# Fitting a nanobody to a helix-turn-helix regulator

A protein surface that sets uncharged helical residues beside a run of acids poses a mixed chemical problem. Nonpolar groups need close-fitting cover, while carboxylates and exposed backbone need hydrogen-bond partners or continued access to water. Our target, a helix-turn-helix XRE transcriptional regulator from Caudoviricetes, presents such a surface to a nanobody. All structures and binding outcomes here come from computation, not from laboratory measurement.

Target sequence: MRYESNGLNVRVRRMMQATGITQMDLAERAGMTQGGIGHIVTGRTKMVGAEVIFKLADALECDAKWLATGEE

Starting nanobody: QVQLQESGGGLVQAGGSLRLSCAASGSTDSISITGWYRQAPGKEREFVAAITHRGTINYADSVKGRFTISRDNAKNTVYLQMNSLKPEDTAVYYCAVTLNRRGVPQYWGQGTQVTVSS

Numbering runs sequentially along each chain and follows no antibody scheme.

In the starting model, binder residues I33, F47, A50 and N58 gather around the target's A18, T19 and G20, where a helix gives way to a loop. The binder's CDR2 loop faces the target acids D58 and E61. Its CDR3 loop extends along target residues E61 to D63 and reaches R14, W66 and E72. Each candidate is made from the working design, the best one so far, and compared with it.

## Candidate 1: N58D

The predicted binding outcome for N58D is a loss. The binder's N58, in CDR2, rests against target T19 and G20 and hydrogen-bonds to the T19 backbone. With aspartate there, the model finds no reliable binding pose. Aspartate is nearly the same shape but lacks the amide's hydrogen-bond donor, so it may leave a charge facing backbone oxygen. We keep N58.

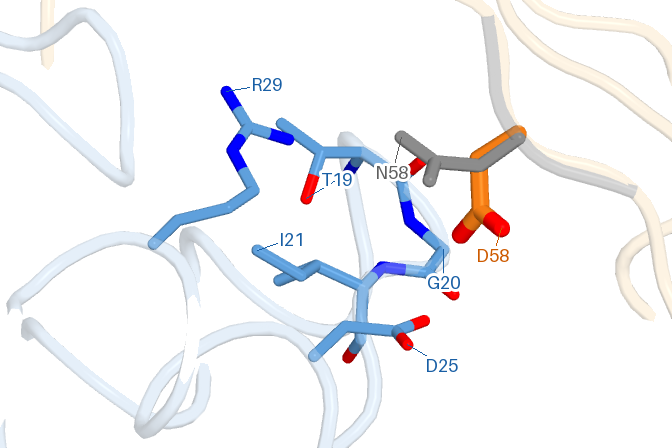
N58D laid onto the earlier design's pose near target T19, G20 and R29, with the old side chain gray, the new one orange and target residues blue. Each close-up shows one of several predicted models, with close polar atoms joined by dashes; the text counts only contacts that most of the models share.

## Candidate 2: A50S/R101W

Relative to the working design, A50S/R101W is predicted to bind worse. The binder's A50, in CDR2, touches target T19, while R101, in CDR3, lies along target E61 and C62 and hydrogen-bonds to the backbone of C62 and D63. The candidate has no dependable pose. Either the added hydroxyl or the bulky indole could be responsible, and neither mutation is kept.

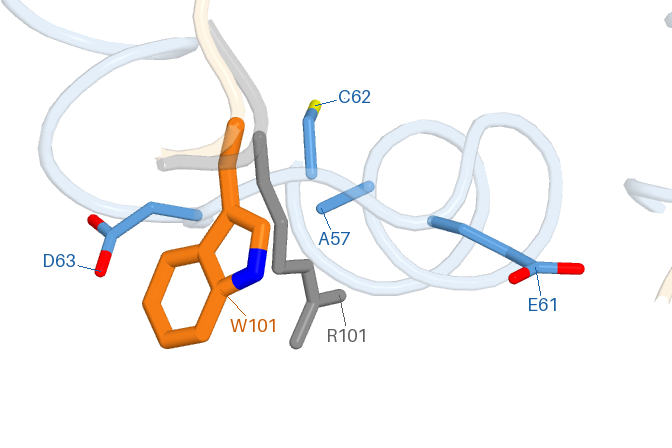
R101W beside target E61, C62 and D63.

## Candidate 3: R54D

The thing to know about R54D is that it weakens the predicted interaction. The binder's R54, in CDR2, forms salt bridges with target D58 and E61 and a hydrogen bond to the D58 backbone. Aspartate puts a short, negative side chain opposite those acids, and the pose becomes uncertain. Charge repulsion is a likely cause, so R54 stays.

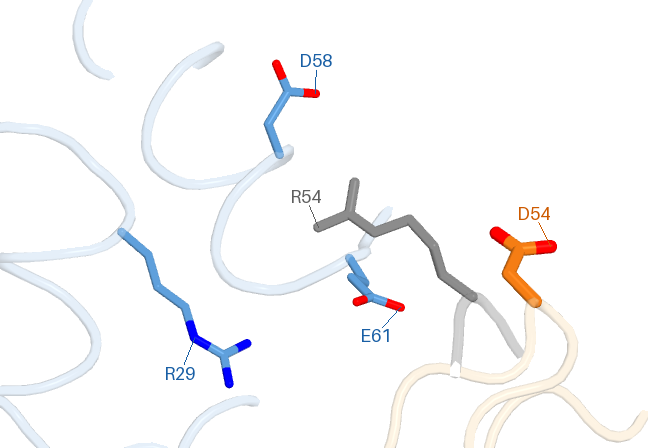
R54D with target R29, D58 and E61.

## Candidate 4: R101T

For R101T, the computed binding outcome is a wash. Threonine gives up arginine's contacts along target E61 to D63 and only grazes D63 and W66. That so much contact can go at little apparent cost suggests R101 is not essential in this design. With nothing gained, the working design keeps arginine.

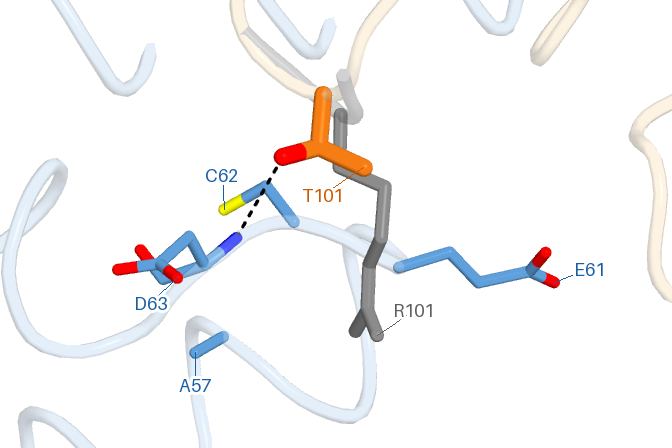
R101T near target E61, C62 and D63.

## Candidate 5: V104T

Compared with the working design, V104T is expected to bind better. Valine at this CDR3 position leans against target R14, and so does threonine. The mutation keeps the branched shape while exchanging a methyl for a hydroxyl, which may suit the polar surroundings of an arginine, although the contacts themselves do not explain the gain. T104 joins the working design.

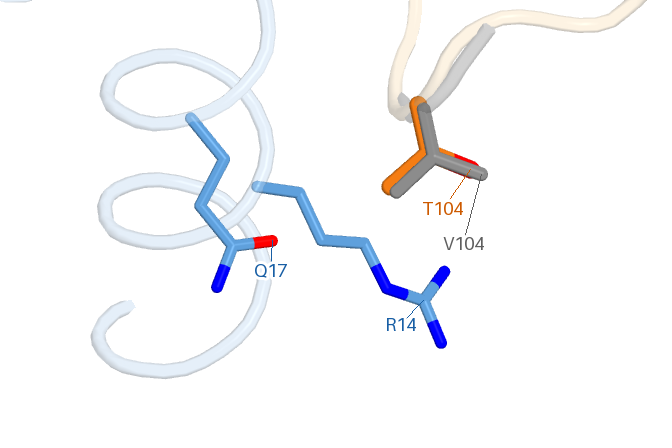
V104T beside target R14 and Q17.

## Candidate 6: R102T

In the model, R102T weakens the interaction with the target. The binder's R102, in CDR3, lies against target W66 and E72 and forms a salt bridge with E72. With threonine, the nanobody cannot be placed with confidence. Arginine offers both a long surface for an aromatic ring and a charge for an acid, and losing either could matter. R102 stays.

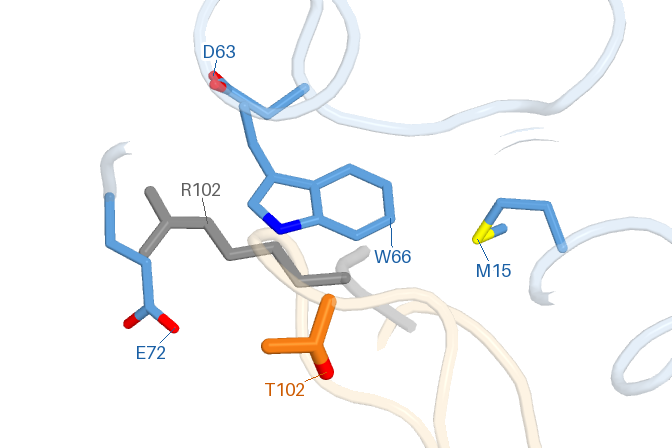
R102T with target D63, W66 and E72.

## Candidate 7: T52R

Against the working design, the predicted outcome for T52R is a loss. The binder's T52, in CDR2, touches and hydrogen-bonds to target E61. Arginine might seem a natural partner for that acid, yet it yields no trustworthy pose. Target T19, I21 and L60 are also nearby, so the guanidinium may land in surroundings too nonpolar for it. The mutation is dropped.

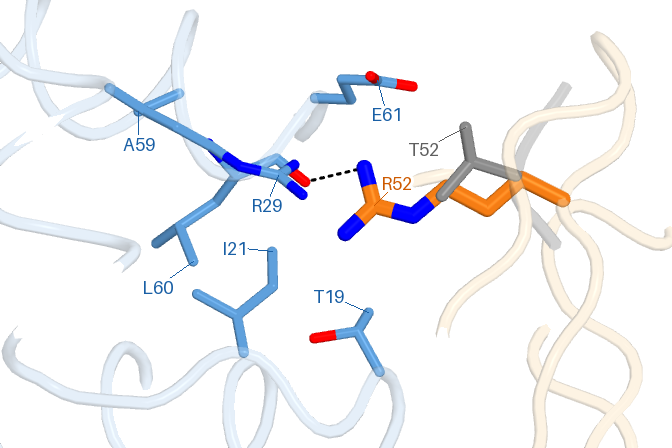
T52R among target T19, I21, L60 and E61.

## Candidate 8: I33L

Relative to the working design, I33L probably binds better, according to the model. Isoleucine at this CDR1 position contacts target A18 and T19, whereas leucine contacts only T19. Elsewhere in the binder, framework Y37 gains a hydrogen bond to the target's A18 backbone, F47 meets A18, and A50 loses touch with T19. Moving the side chain's branch point may let the helix end settle against the framework. L33 is carried forward.

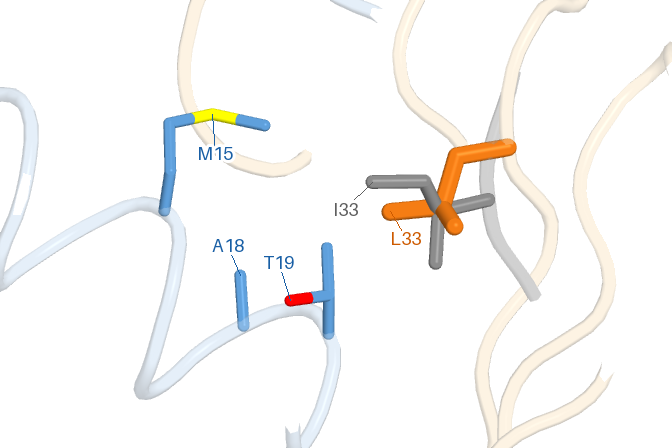
I33L beside target M15, A18 and T19.

## Candidate 9: G103L

The thing to know about G103L is that it sharply weakens predicted binding. The binder's G103, in CDR3, only brushes target M15 and W66. Leucine could in principle fill space beside these nonpolar residues, but no convincing pose emerges. There may be no room for a side chain, or the loop may need backbone angles that only glycine adopts easily. We keep G103.

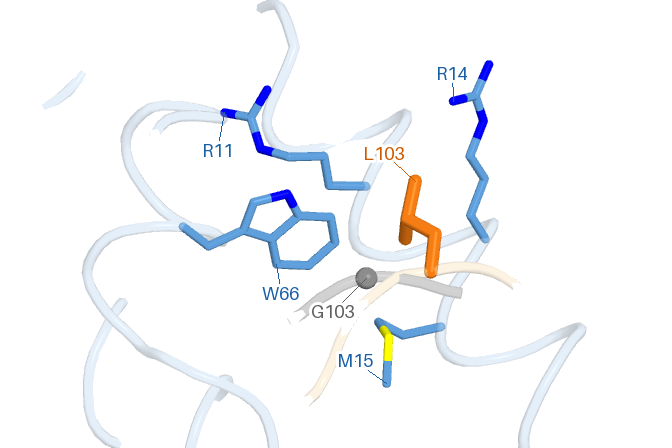
G103L near target R14, M15 and W66.

## Candidate 10: R54K

The modelled binding outcome for R54K is about even. Lysine still lies against target E61 but lacks arginine's salt bridges to D58 and E61. Binder P105 gains contact with target A18, while binder R102 loses its salt bridge to E72. Taken with R54D, this suggests that a long, positive side chain suits position 54 even without those particular ion pairs. R54 remains.

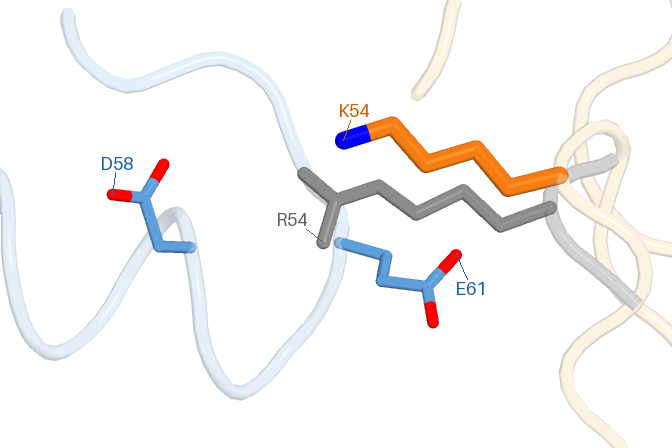
R54K facing target D58 and E61.

## Candidate 11: T52M/R101Q

T52M/R101Q is predicted to bind better than the working design. M52 gives up threonine's hydrogen bond to target E61 but spreads across T19, I21 and E61. Q101 keeps the backbone-to-backbone hydrogen bond with target D63 and the contact with C62, while its other hydrogen bond moves from the C62 backbone to that of E61.

The binder's R54 trades its E61 salt bridge for a bond through its own backbone, R102 loses its E72 salt bridge, and T104 reaches target M15. Methionine is long and flexible like arginine but uncharged, which may fit the patch by I21. This candidate alone cannot assign the credit, and both mutations go forward.

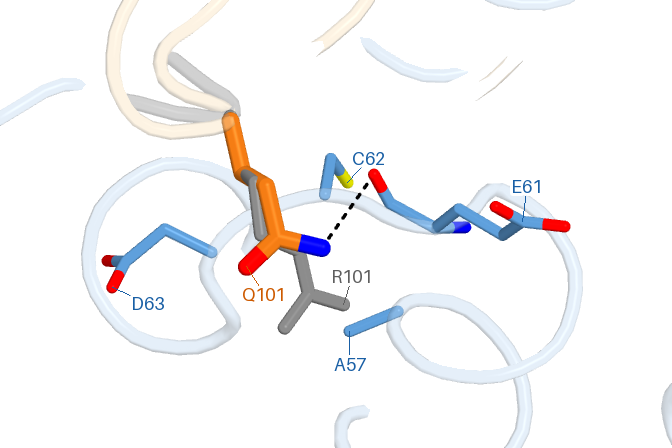
R101Q alongside target E61, C62 and D63.

## Candidate 12: G103P

G103P greatly weakens the computed interaction with the target. Glycine's glancing contact with target M15 and W66 gives way to a model with no settled pose. Proline adds bulk, restricts the backbone and removes its NH. As with leucine, either crowding or a distorted loop could account for the result. G103 stays.

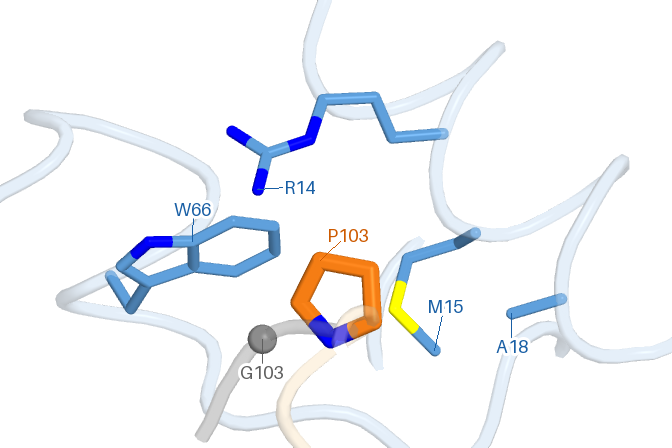
G103P near target R14, M15, A18 and W66.

## Candidate 13: Q101R

With the working design as the reference, the predicted outcome for Q101R is a gain. The restored arginine loses glutamine's hydrogen bond to the target E61 backbone but keeps the backbone pairing with D63. It also lies against D63 and forms a salt bridge with it, a plausible source of the improvement. Binder M52 now reaches target L60.

R101 is carried forward. The design now differs from candidate 8 only by T52M, so methionine earns credit for a predicted gain of its own.

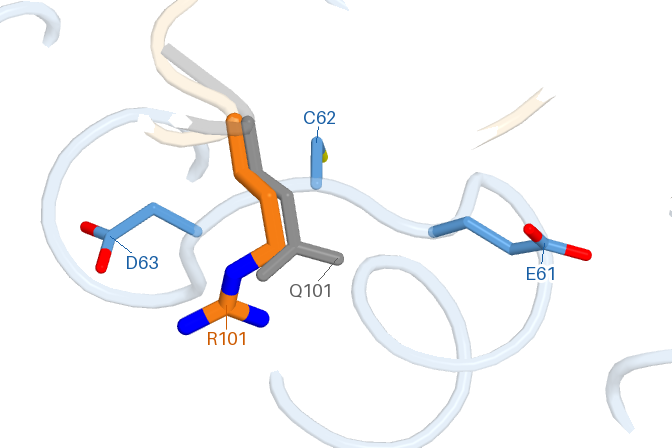
Q101R with target E61, C62 and D63.

## Candidate 14: T98N

Relative to the working design, T98N is expected to bind worse. Neither threonine nor asparagine at this CDR3 position makes lasting contact with the target, but binder T104 loses its contact with target M15. The effect is presumably indirect, perhaps because the branched threonine helps support the loop's shape. T98 is retained.

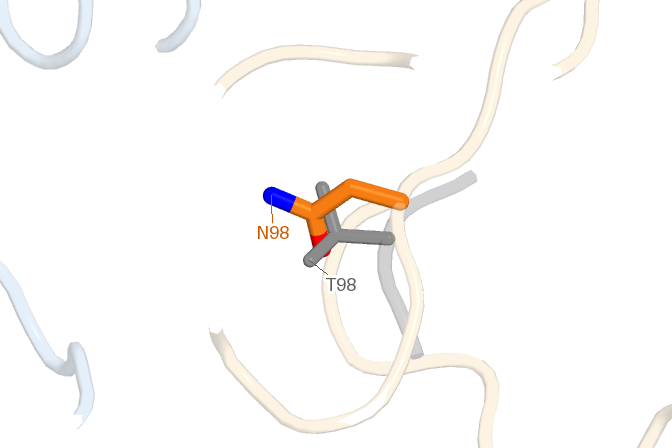
T98N, with no target residue close enough to be drawn.

## Candidate 15: R102T

On the current working design, R102T weakens the predicted interaction. Here arginine touches target E72 and hydrogen-bonds to its backbone. Threonine supports a pose this time and contacts W66 and E72, but lacks the hydrogen bond. Since R102 has no salt bridge to lose in this design, its advantage may lie more broadly in reach and hydrogen bonding. We keep it.

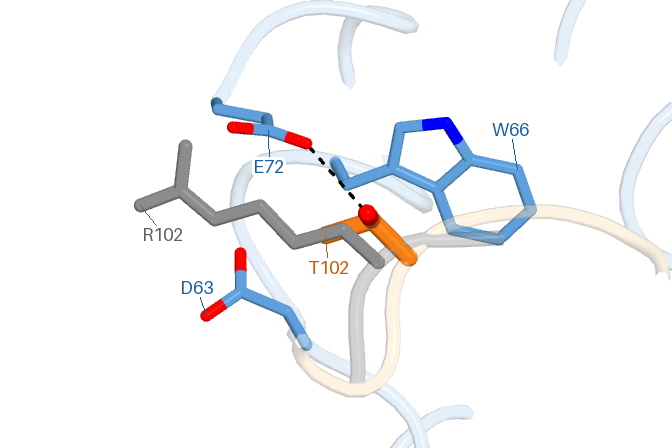
R102T beside target D63, W66 and E72.

## Candidate 16: H53W/P105D

For H53W/P105D, the computed binding outcome is a gain. Position 53, in CDR2, hydrogen-bonds to target E61 through its backbone both before and after. In CDR3, P105 skims target A18, while D105 makes no persistent contact.

The interface shifts elsewhere. Binder T104 leaves target R14 and M15 to lie against W66 and hydrogen-bond with it, and binder M52 loses L60. Removing proline may free CDR3 to rearrange, but neither mutation is tested alone. Both join the working design.

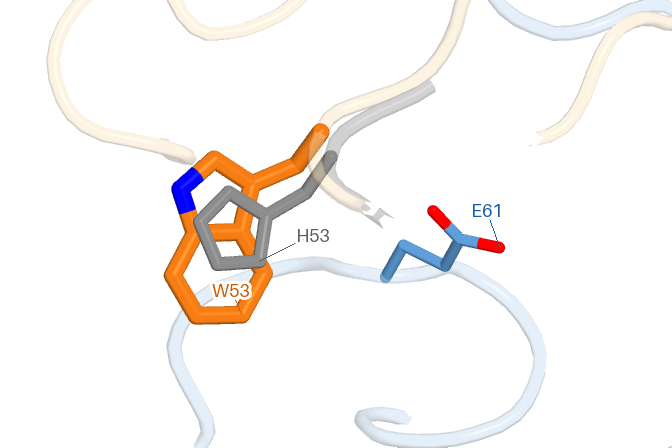
H53W next to target E61.

## Candidate 17: R102Y/G103D

Compared with the working design, R102Y/G103D is predicted to bind far worse. R102 rests on target W66 and E72. Tyrosine keeps those contacts, adds D63 and hydrogen-bonds to W66 through its backbone. D103, however, loses glycine's backbone hydrogen bond to target R14 and finds no stable partner.

Binder Y37 and F47 no longer rest against target A18, and T104 loses its hydrogen bond to W66. New contacts from binder A50 to T19, N58 to R29 and T104 to R14 evidently do not compensate. The result fits the earlier losses at G103, though tyrosine may contribute. Neither mutation is kept.

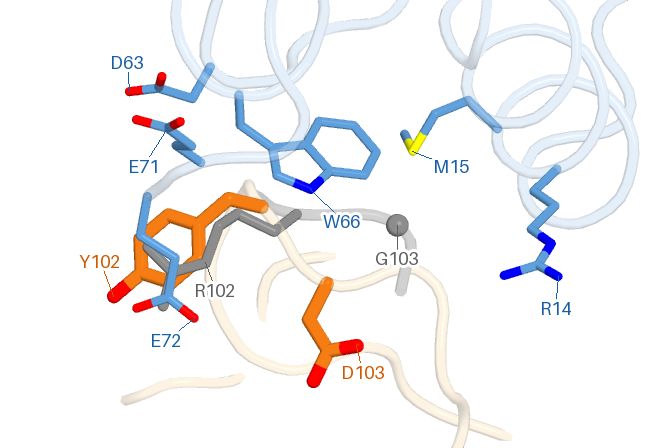
R102Y/G103D with target R14, D63, W66 and E72.

## The final design

The best design overall is candidate 16, which carries I33L/T52M/H53W/V104T/P105D. It is predicted to bind far better than the starting nanobody, and its interface is modelled with confidence.

Final nanobody: QVQLQESGGGLVQAGGSLRLSCAASGSTDSISLTGWYRQAPGKEREFVAAIMWRGTINYADSVKGRFTISRDNAKNTVYLQMNSLKPEDTAVYYCAVTLNRRGTDQYWGQGTQVTVSS

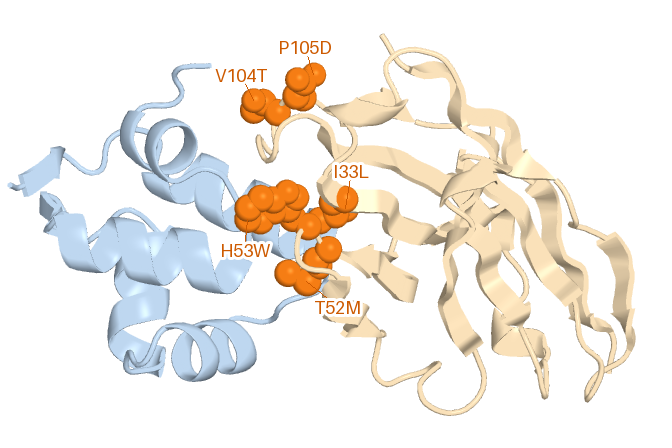
The whole final complex, with the target pale blue, the binder pale orange and side chains that differ from the start shown as orange spheres.

## What this target wants from a binder

Around target A18 to I21, the predictions favor nonpolar cover edged with hydrogen bonds. Binder L33, F47 and M52 supply the cover, while Y37 and N58 bond to the target backbone. Leucine is preferred to isoleucine at 33, and methionine to threonine at 52. Arginine at 52 and aspartate at 58 are both disfavored.

Along the target's acidic stretch from D58 to D63, the predictions favor a long, positive side chain at binder position 54, arginine or lysine, and reject aspartate. Binder T56 and the backbone of residues 53 and 54 hydrogen-bond to target E61. Position 101 pairs with the D63 backbone and is more forgiving, although arginine outperforms glutamine once M52 is present.

Near target R14, W66 and E72, the predictions favor arginine at binder position 102, glycine at 103 and the small, polar threonine at 104. Avoid shortening R102 to threonine, and above all avoid replacing G103, since every candidate that does so suffers a large predicted loss. Residues with little direct side-chain contact also matter: T98 is preferred to asparagine, and W53 and D105 are supported only as a pair.